Editing a nanobody against a Maribacter GntR domain protein

The target is a GntR C-terminal domain-containing protein from Maribacter, possibly just one domain of it. The site is a mostly helical surface toward the end of the chain.

Target sequence: MVSLPEEIFQETYGKVKKLIVTKKLEPGQLITQHRLSHTLNIKDDTIPVVLLQLQEESLLVGNLQSGLTVRELCDREISEMFECRMALETMTVKLFTRNAPQSKIDDLRNLLVPFENGPQNAYVFHKIDRYFHEFIAKNCGNRRMYELFKNAKILAFMDLIGLVRPLKIIMQEHLNIVSAMHHRDEEMAIKAIQVHLKNTIKSHS

Starting nanobody sequence: QLQLVESGGGLVQAGGSMRLSCAASRNISDFRTGWHRQAPGKQRELVAKIALTITDYADSVKGRFTISRDNTKNTVYLQMNSLKVEDTAVYYCAATGPGSTNTYWGQGTQVTVSS

Predicted complex (target, then binder):
């Protein structure tokens, strides 16, 4: 039985994206269909469509004809993007703390439960970190804020930068954010996300 | 049912230091805990609060006061440095559980800063 085209696309997409996030495809590295087919042991024709999708998501630059490369970010671009995150995520965290039902705060807490004894797998934790920040923006109660979060390409930026600080420290910062949310303390939640983002900025300066 | 007992207050000269302690009758690791103070003729005001490891301070005490917590002793501390006469007040320990609006209060401890 042949898998549905969407299932094949999603599987190939996930495999290529993991190579980017884990730096097995390094920033600036040239990517070709032949290389990916060999590396992933994939013989389907979805690779070009996957690469175009990753280019649309701003993870790859160039074109299929001359070659696609993993996007490189200079120090200025990294600094600018963290300023955007500071502005948008301060507000979405504030609004989420105010507006979200208790069940959605519990959902965020439950994402972190598997890592309470210390994150061991950086890629698994990266996916949870990505989902954590998007979930807050999506459920903050302001649809316009979520559209701005998406248009700023914050998730693509997180995929390109990865997690460069000790995972235990990042985990504690996320726990602080959720704790403030459980207490409905908007000012403490704002401080928690700002500390998290400022600590991340310092690791890139 | 939570009981909070403050200690460590007393008389201190301006510019001096003092440490307040608040002992809780049970585990408060998931509580938001803090210190409030009430000067004569004034309303009770927040001084500092802590939840897990994140802290927040009133502007009037930033840089001079530090809140901390020892979960193994169920105790919250307030380290007060560079004390001023205007810091004179009764200091109250407070604790609120996650998702609760019910705040538990201690009986308070007097801090007097002399010039």
């Amino acid at each position: 039985m042949v898998s549905l085209p969407e299932e094949i696309f999603q599987e190939t997409y996930g495999k290529v994206k993991k190579l980017i996030v884990t730096k097995k495809l390094e920033p600036g590295q040239l990517i070709t269909q032949h290389r990916l087919s060999h590396t992933l042991n994939i013989k389907d024709d979805t690779i070009p469509v996957v690469l175009l999708q990753l280019q649309e998501e701003s993870l790859l630059v160039g074109n299929l004809q001359s070659g696609l490369t993993v996007r490189e970010l200079c120090d200025r671009e990294i600094s600018e993007m963290f300023e955007c995150r500071m502005a948008l995520e301060t507000m979405t965290v504030k609004l989420f703390t105010r507006n979200a039902p208790q069940s959605k705060i519990d959902d965020l807490r439950n994402l972190l439960v598997p890592f309470e004894n210390g994150p061991q797998n950086a890629y698994v934790f990266h996916k949870i970190d990505r989902y954590f920040h998007e979930f807050i923006a999506k459920n903050c109660g302001n649809r316009r804020m979520y559209e701005l979060f998406k248009n700023a390409k914050i998730l693509a930026f997180m995929d390109l930068i990865g997690l460069v600080r000790p995972l235990k420290i990042i985990m504690q910062e996320h726990l602080n954010i959720v704790s403030a949310m459980h207490h409905r303390d908007e000012e403490m939640a704002i401080k928690a996300i700002q500390v998290h983002l400022k600590n991340t900025i310092k690791s890139h300066s | 049912q939570l009981q909070l007992v403050e200690s460590g207050g007393g008389l201190v000269q301006a510019g001096g230091s003092m440490r307040l302690s608040c002992a809780a009758s049970r585990n408060i690791s998931d509580f938001r805990t803090g210190w409030h103070r009430q000067a004569p003729g004034k309303q009770r005001e927040l001084v500092a609060k802590i939840a897990l490891t994140i802290t927040d301070y009133a502007d009037s005490v930033k840089g001079r006061f530090t809140i901390s917590r020892d979960n193994t002793k169920n105790t919250v501390y307030l380290q007060m440095n560079s004390l001023k006469v205007e810091d004179t007040a009764v200091y109250y320990c407070a604790a609120t559980g996650p998702g609760s609006t019910n705040t538990y209060w201690g009986q308070g401890t007097q801090v007097t800063v002399s010039s």

All structures and binding outcomes here are computed predictions; none is measured. Numbering is sequential along each chain and follows no antibody scheme.

At the start, the binder's CDR2 loop lies against the helices, with Ile54 touching target Asn176, Met188, Lys191 and Ala192. Binder Arg32 and Lys49 form salt bridges with target Asp185, while CDR3 meets target His182 and His183. Each step edits the parent, meaning the best binder so far.

Problem 1: Would a variant with Ile54Ala and Thr96Asn outcompete the parent for the target?

Solution: No, it is predicted to lose heavily, with no reliable bound arrangement. Alanine removes most of a side chain that touches four target residues, whereas binder Thr96 only grazes target His183. Lost packing is the likelier cause, though the edits are not separated.

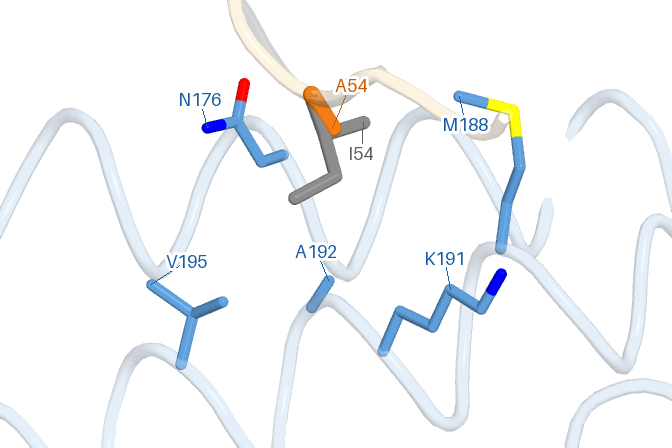
Ile54Ala is shown with the old side chain gray, the new one orange, and target Asn176, Met188, Lys191 and Ala192 blue. Each close-up shows one of several predicted models, with close polar atoms joined by dashes; the description keeps to bonds found in a majority of the models.

Problem 2: What would you expect from Phe31Tyr with Ile50Phe?

Solution: Expect much weaker binding. The original residues only brush target His183 and Met188, respectively, yet the variant cannot be placed with confidence. Added bulk might disturb the binder's loops, but the contacts do not explain the loss.

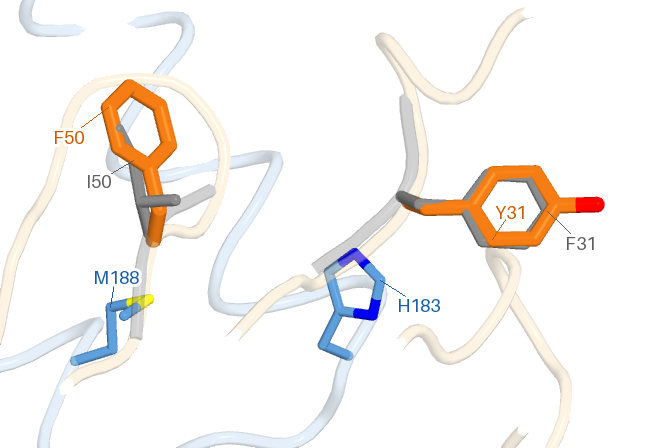
Phe31Tyr and Ile50Phe are laid onto the parent's pose beside target His183 and Met188.

Problem 3: Is Phe31Asn with Arg32Asp good or bad news for binding?

Solution: Bad news: predicted binding suffers greatly, and no dependable pose emerges. Binder Arg32 rests on target His183 and pairs with Asp185. Aspartate could turn that attraction into repulsion, although losing the ring at binder position 31 may also matter.

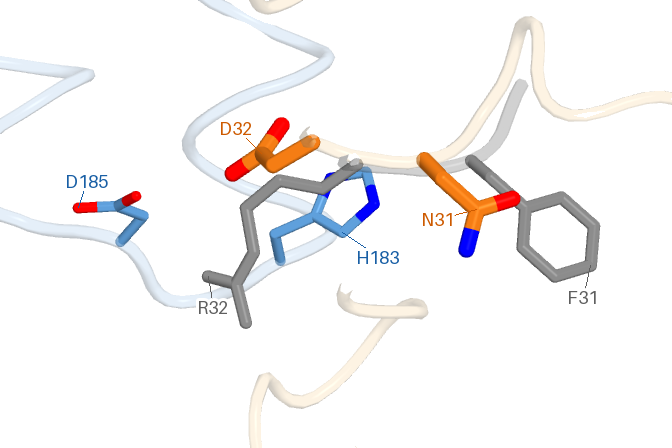
Arg32Asp and Phe31Asn appear with target His183 and Asp185.

Problem 4: Is Arg32Leu expected to enhance or reduce affinity?

Solution: It is expected to do neither, so the parent stays. Leucine gives up the salt bridge to target Asp185 but still lies against His183, and a backbone hydrogen bond to that histidine appears. The positive charge seems dispensable when these contacts are available.

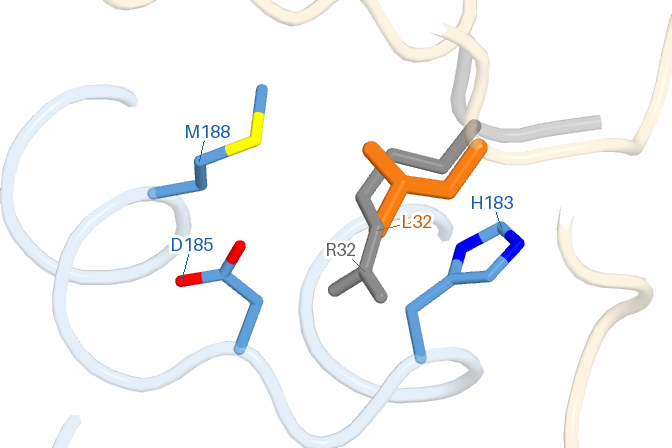
Arg32Leu appears with target His183, Asp185 and Met188.

Problem 5: A variant with Ala51Gly and Ile54Arg binds about as well as the parent. True or false?

Solution: False; it is predicted to bind far worse and has no convincing pose. Both original residues touch target Met188. Glycine removes a methyl group and arginine puts a long, charged chain in place of a hydrophobic one, so either could spoil the fit.

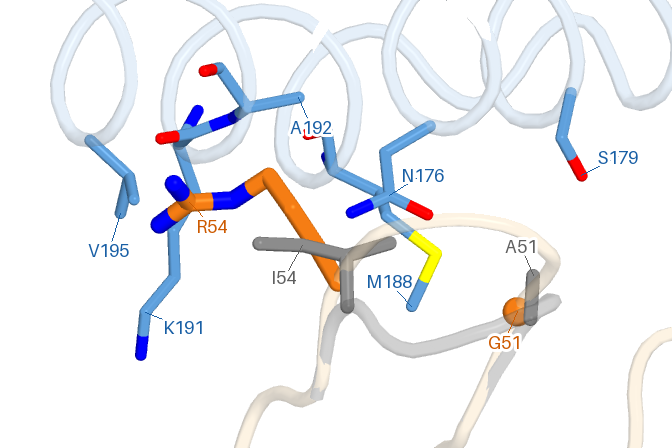
Ile54Arg and Ala51Gly are laid onto the parent's pose near target Asn176, Ser179, Met188 and Lys191.

Problem 6: Would the Ile50Val variant outcompete the parent?

Solution: Plausibly not; they are predicted to be evenly matched, and the edit is dropped. Both side chains only skim target Met188, so trimming one carbon probably costs the interface little.

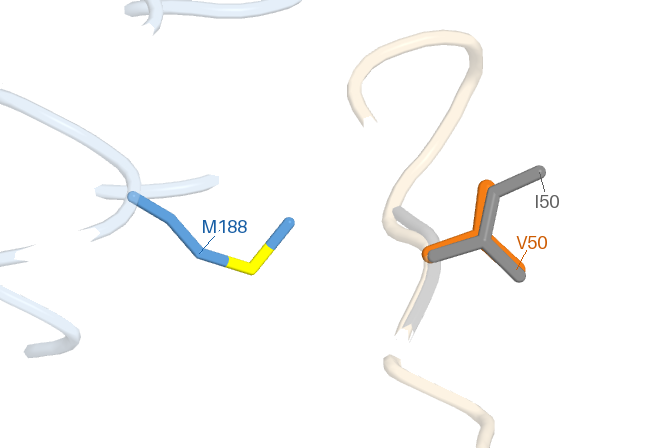
Ile50Val appears beside target Met188.

Problem 7: What would you expect if Ile54Val were applied?

Solution: Expect weaker binding. Valine keeps isoleucine's branching and hydrophobic character, but the variant's placement becomes uncertain. The shorter side chain may fail to fill the space among target Asn176, Met188, Lys191 and Ala192.

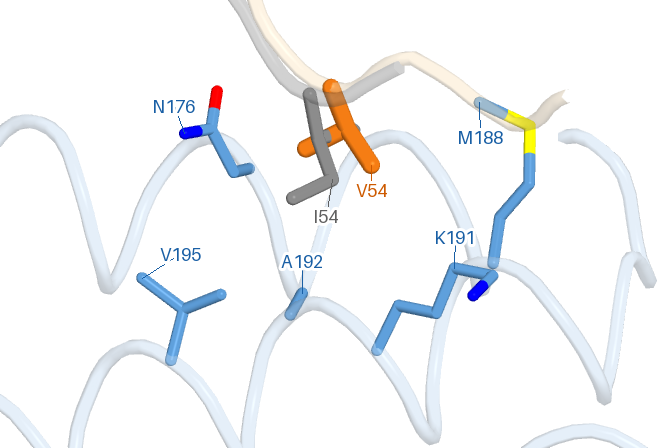
Ile54Val appears among target Asn176, Met188, Lys191 and Ala192.

Problem 8: Is Ala51Val with Gly97Thr good or bad news for binding?

Solution: The predicted news is neutral, and neither edit is kept. Binder Val51 retains target Met188 and adds Ser179, while position 97 still only grazes target His183. Binder Asp56 also gains contact with Met188, but these additions bring no evident benefit.

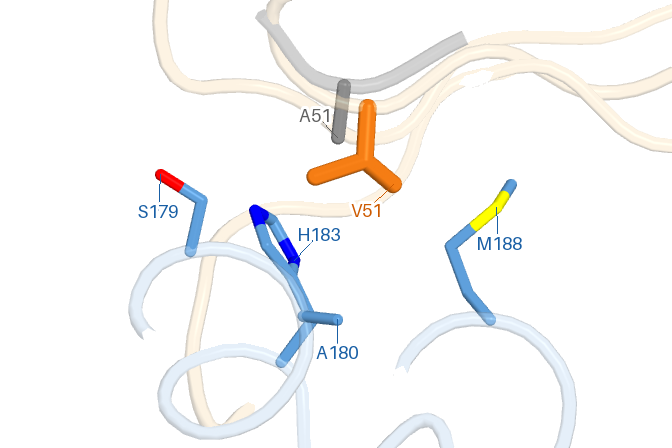
Ala51Val appears with target Ser179, Ala180, His183 and Met188.

Problem 9: Is Phe31His expected to enhance or reduce affinity?

Solution: Neither is expected, and the parent stands. Both rings make only glancing contact with target His183, which may explain the tolerance. Binder Asp56 comes near the like-charged target Glu187 without an apparent net cost.

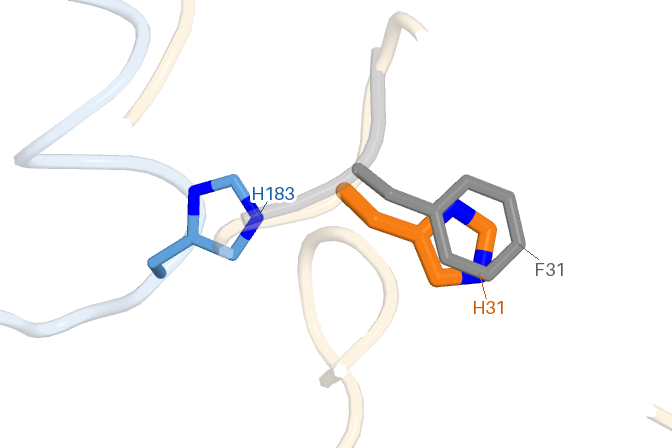
Phe31His appears beside target His183.

Problem 10: The Ile54Thr variant and the parent bind about equally. True or false?

Solution: False; modelled binding is far worse, with no trustworthy pose. Threonine resembles valine in shape but swaps a methyl for a hydroxyl. Its larger loss suggests that polarity near target Met188 and Ala192 adds to the cost of shortening the side chain.

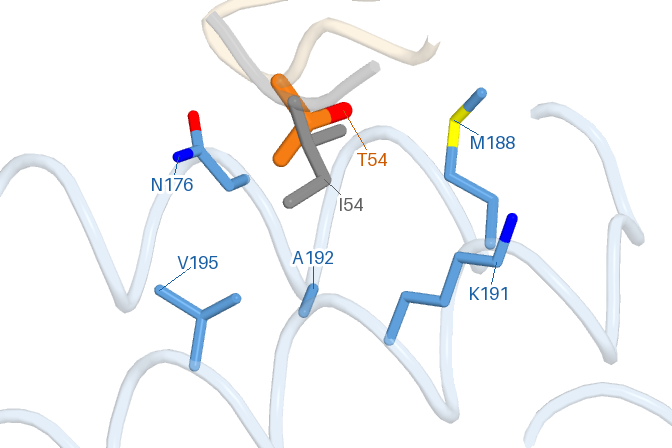
Ile54Thr appears among target Asn176, Met188, Lys191 and Ala192.

Problem 11: Would a variant with Thr33Val and Gly99Asn outcompete the parent?

Solution: Yes, it is predicted to, and both edits carry forward. Binder Asn99 keeps glycine's backbone hydrogen bond with target His182 and adds a hydrogen bond to target Gln102, a natural partner for an amide. That plausibly explains the gain. Binder position 33 has no stable target contact before or after, but valine could help indirectly.

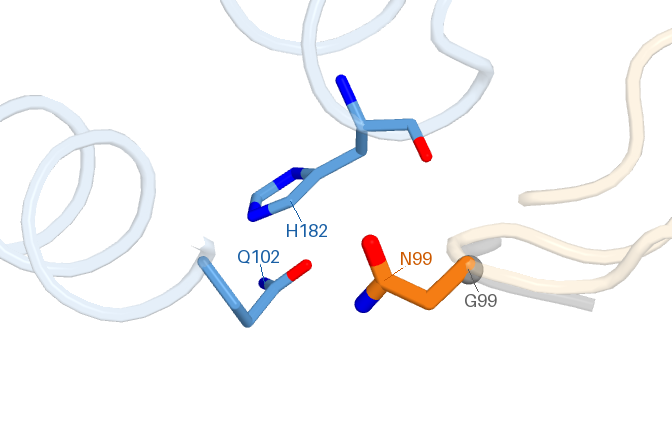
Gly99Asn appears with target Gln102 and His182.

Problem 12: What would you expect from Arg32Thr with Asp56Met?

Solution: Expect weaker binding. Binder Thr32 still touches target His183 and gains a hydrogen bond to it, but the Asp185 salt bridge goes. Binder Met56 keeps target Met188 and replaces a like-charge encounter with Glu187 by packing. Since leucine tolerates losing the same bridge, the contacts leave the cause unclear.

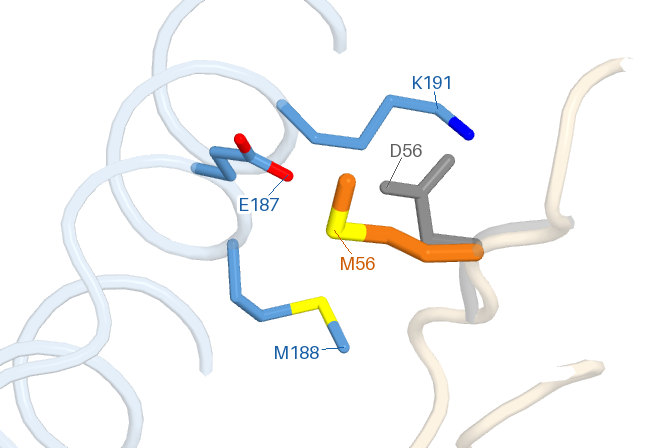
Asp56Met appears with target Glu187, Met188 and Lys191.

Problem 13: On the current parent, is Ile54Val good or bad news?

Solution: Bad news: predicted binding suffers again. Isoleucine here touches target Asn176, Met188, Lys191, Ala192 and Val195, while valine loses Lys191 and Val195. A new salt bridge from binder Asp56 to target Lys191 apparently cannot make up for the shorter reach.

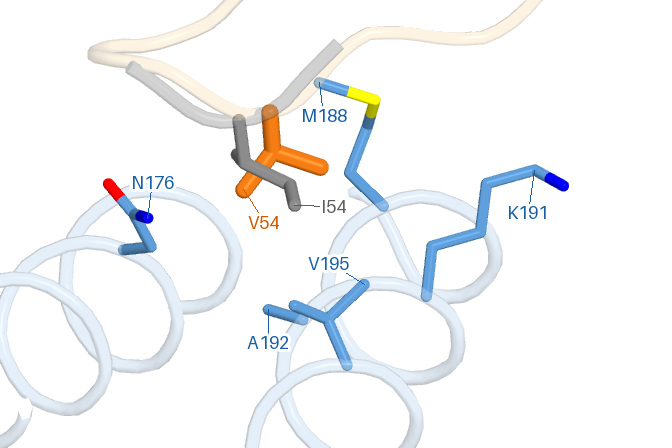
Ile54Val appears among target Asn176, Met188, Lys191, Ala192 and Val195.

Problem 14: Is Ala51Leu expected to enhance or reduce affinity?

Solution: It is expected to enhance it, and this variant becomes the parent. Alanine only brushes target Asn176, Ser179 and Met188, whereas leucine settles against Ser179, Ala180 and His183, probably filling spare room along the helix. Binder Thr55 also regains a backbone hydrogen bond to target Lys191 that the starting design has.

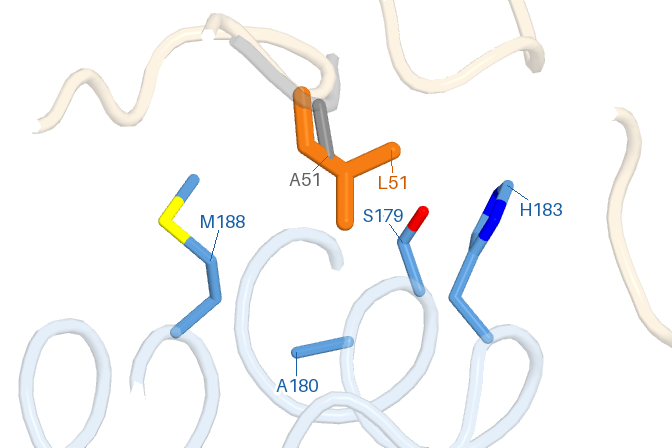
Ala51Leu appears with target Ser179, Ala180, His183 and Met188.

Problem 15: A variant with Ile54Trp and Pro98Lys binds about as well as the parent. True or false?

Solution: False; computed binding is far worse, and the binder has no credible placement. Tryptophan may be too large for isoleucine's niche, while lysine replaces a rigid proline resting on target His183. Either edit could be responsible.

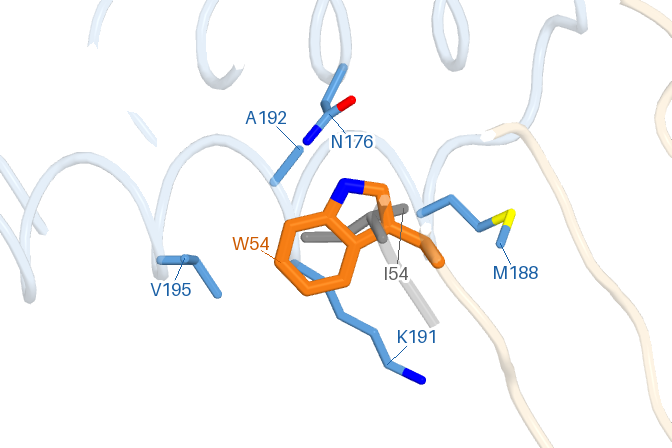
Ile54Trp appears among target Asn176, Met188, Lys191, Ala192 and Val195.

Problem 16: Would a variant with Leu51Val and Ile54Leu outcompete the parent?

Solution: Plausibly not; they look evenly matched in prediction, so the parent remains. Binder Val51 keeps target Ser179 and trades Ala180 and His183 for Met188. Binder Leu54 keeps all of isoleucine's partners except target Val195. A hydrophobic side chain of isoleucine's size seems acceptable there, though the edits could offset each other.

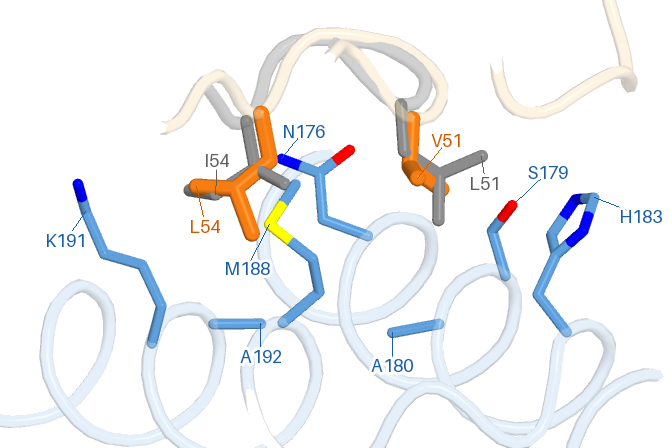
Ile54Leu and Leu51Val appear with target Asn176, Ser179, Met188 and Lys191.

Problem 17: What would you expect from Asp56Ile with Gly97Ala?

Solution: Expect stronger binding; both edits are kept. Binder Asp56 pairs with target Lys191 but sits near the negative Glu187. Isoleucine gives up that bridge, removes the like charge and lies against Glu187, Met188 and Lys191, whose side chains all offer nonpolar carbon. Binder Leu51 also gains target Met188. Binder position 97 still only grazes target His183, making Asp56Ile the likelier contributor, though it is never tried alone.

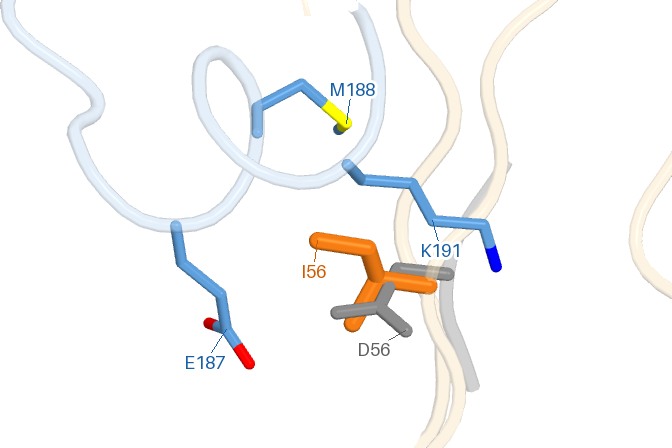
Asp56Ile appears with target Glu187, Met188 and Lys191.

The best design overall carries Thr33Val, Ala51Leu, Asp56Ile, Gly97Ala and Gly99Asn. It is predicted to bind far better than the start, with a confidently modelled interface.

Final sequence: QLQLVESGGGLVQAGGSMRLSCAASRNISDFRVGWHRQAPGKQRELVAKILLTITIYADSVKGRFTISRDNTKNTVYLQMNSLKVEDTAVYYCAATAPNSTNTYWGQGTQVTVSS

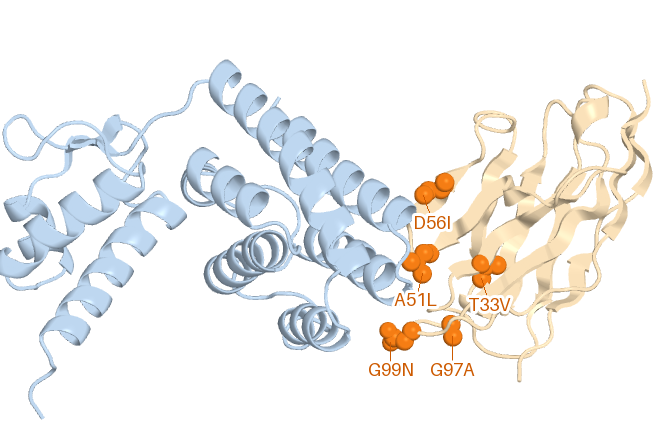
The final complex shows the target pale blue, the binder pale orange and the changed side chains as orange spheres.

The predictions favor a binder that lays medium-sized hydrophobic side chains from CDR2 around target Met188. Binder position 54 appears especially demanding: isoleucine suits it, and leucine seems tolerated. Leucine improves on alanine at 51, although its advantage over valine is unresolved. Isoleucine at 56 and asparagine at 99, which reaches target Gln102, each belong to a favorable pair of edits.

Around these, the favored design keeps binder Leu52 and Thr53 against target Asn176, binder Lys49 paired with target Asp185 and Glu187, and binder Pro98 on target His183. Binder position 32 also meets that histidine and accepts arginine or leucine. The predictions argue against shorter or polar side chains at binder position 54. Less certainly, because the evidence comes from paired edits, they also disfavor arginine or tryptophan at 54, a bulky ring at 50, lysine at 98, and a negative charge at 32 facing target Asp185.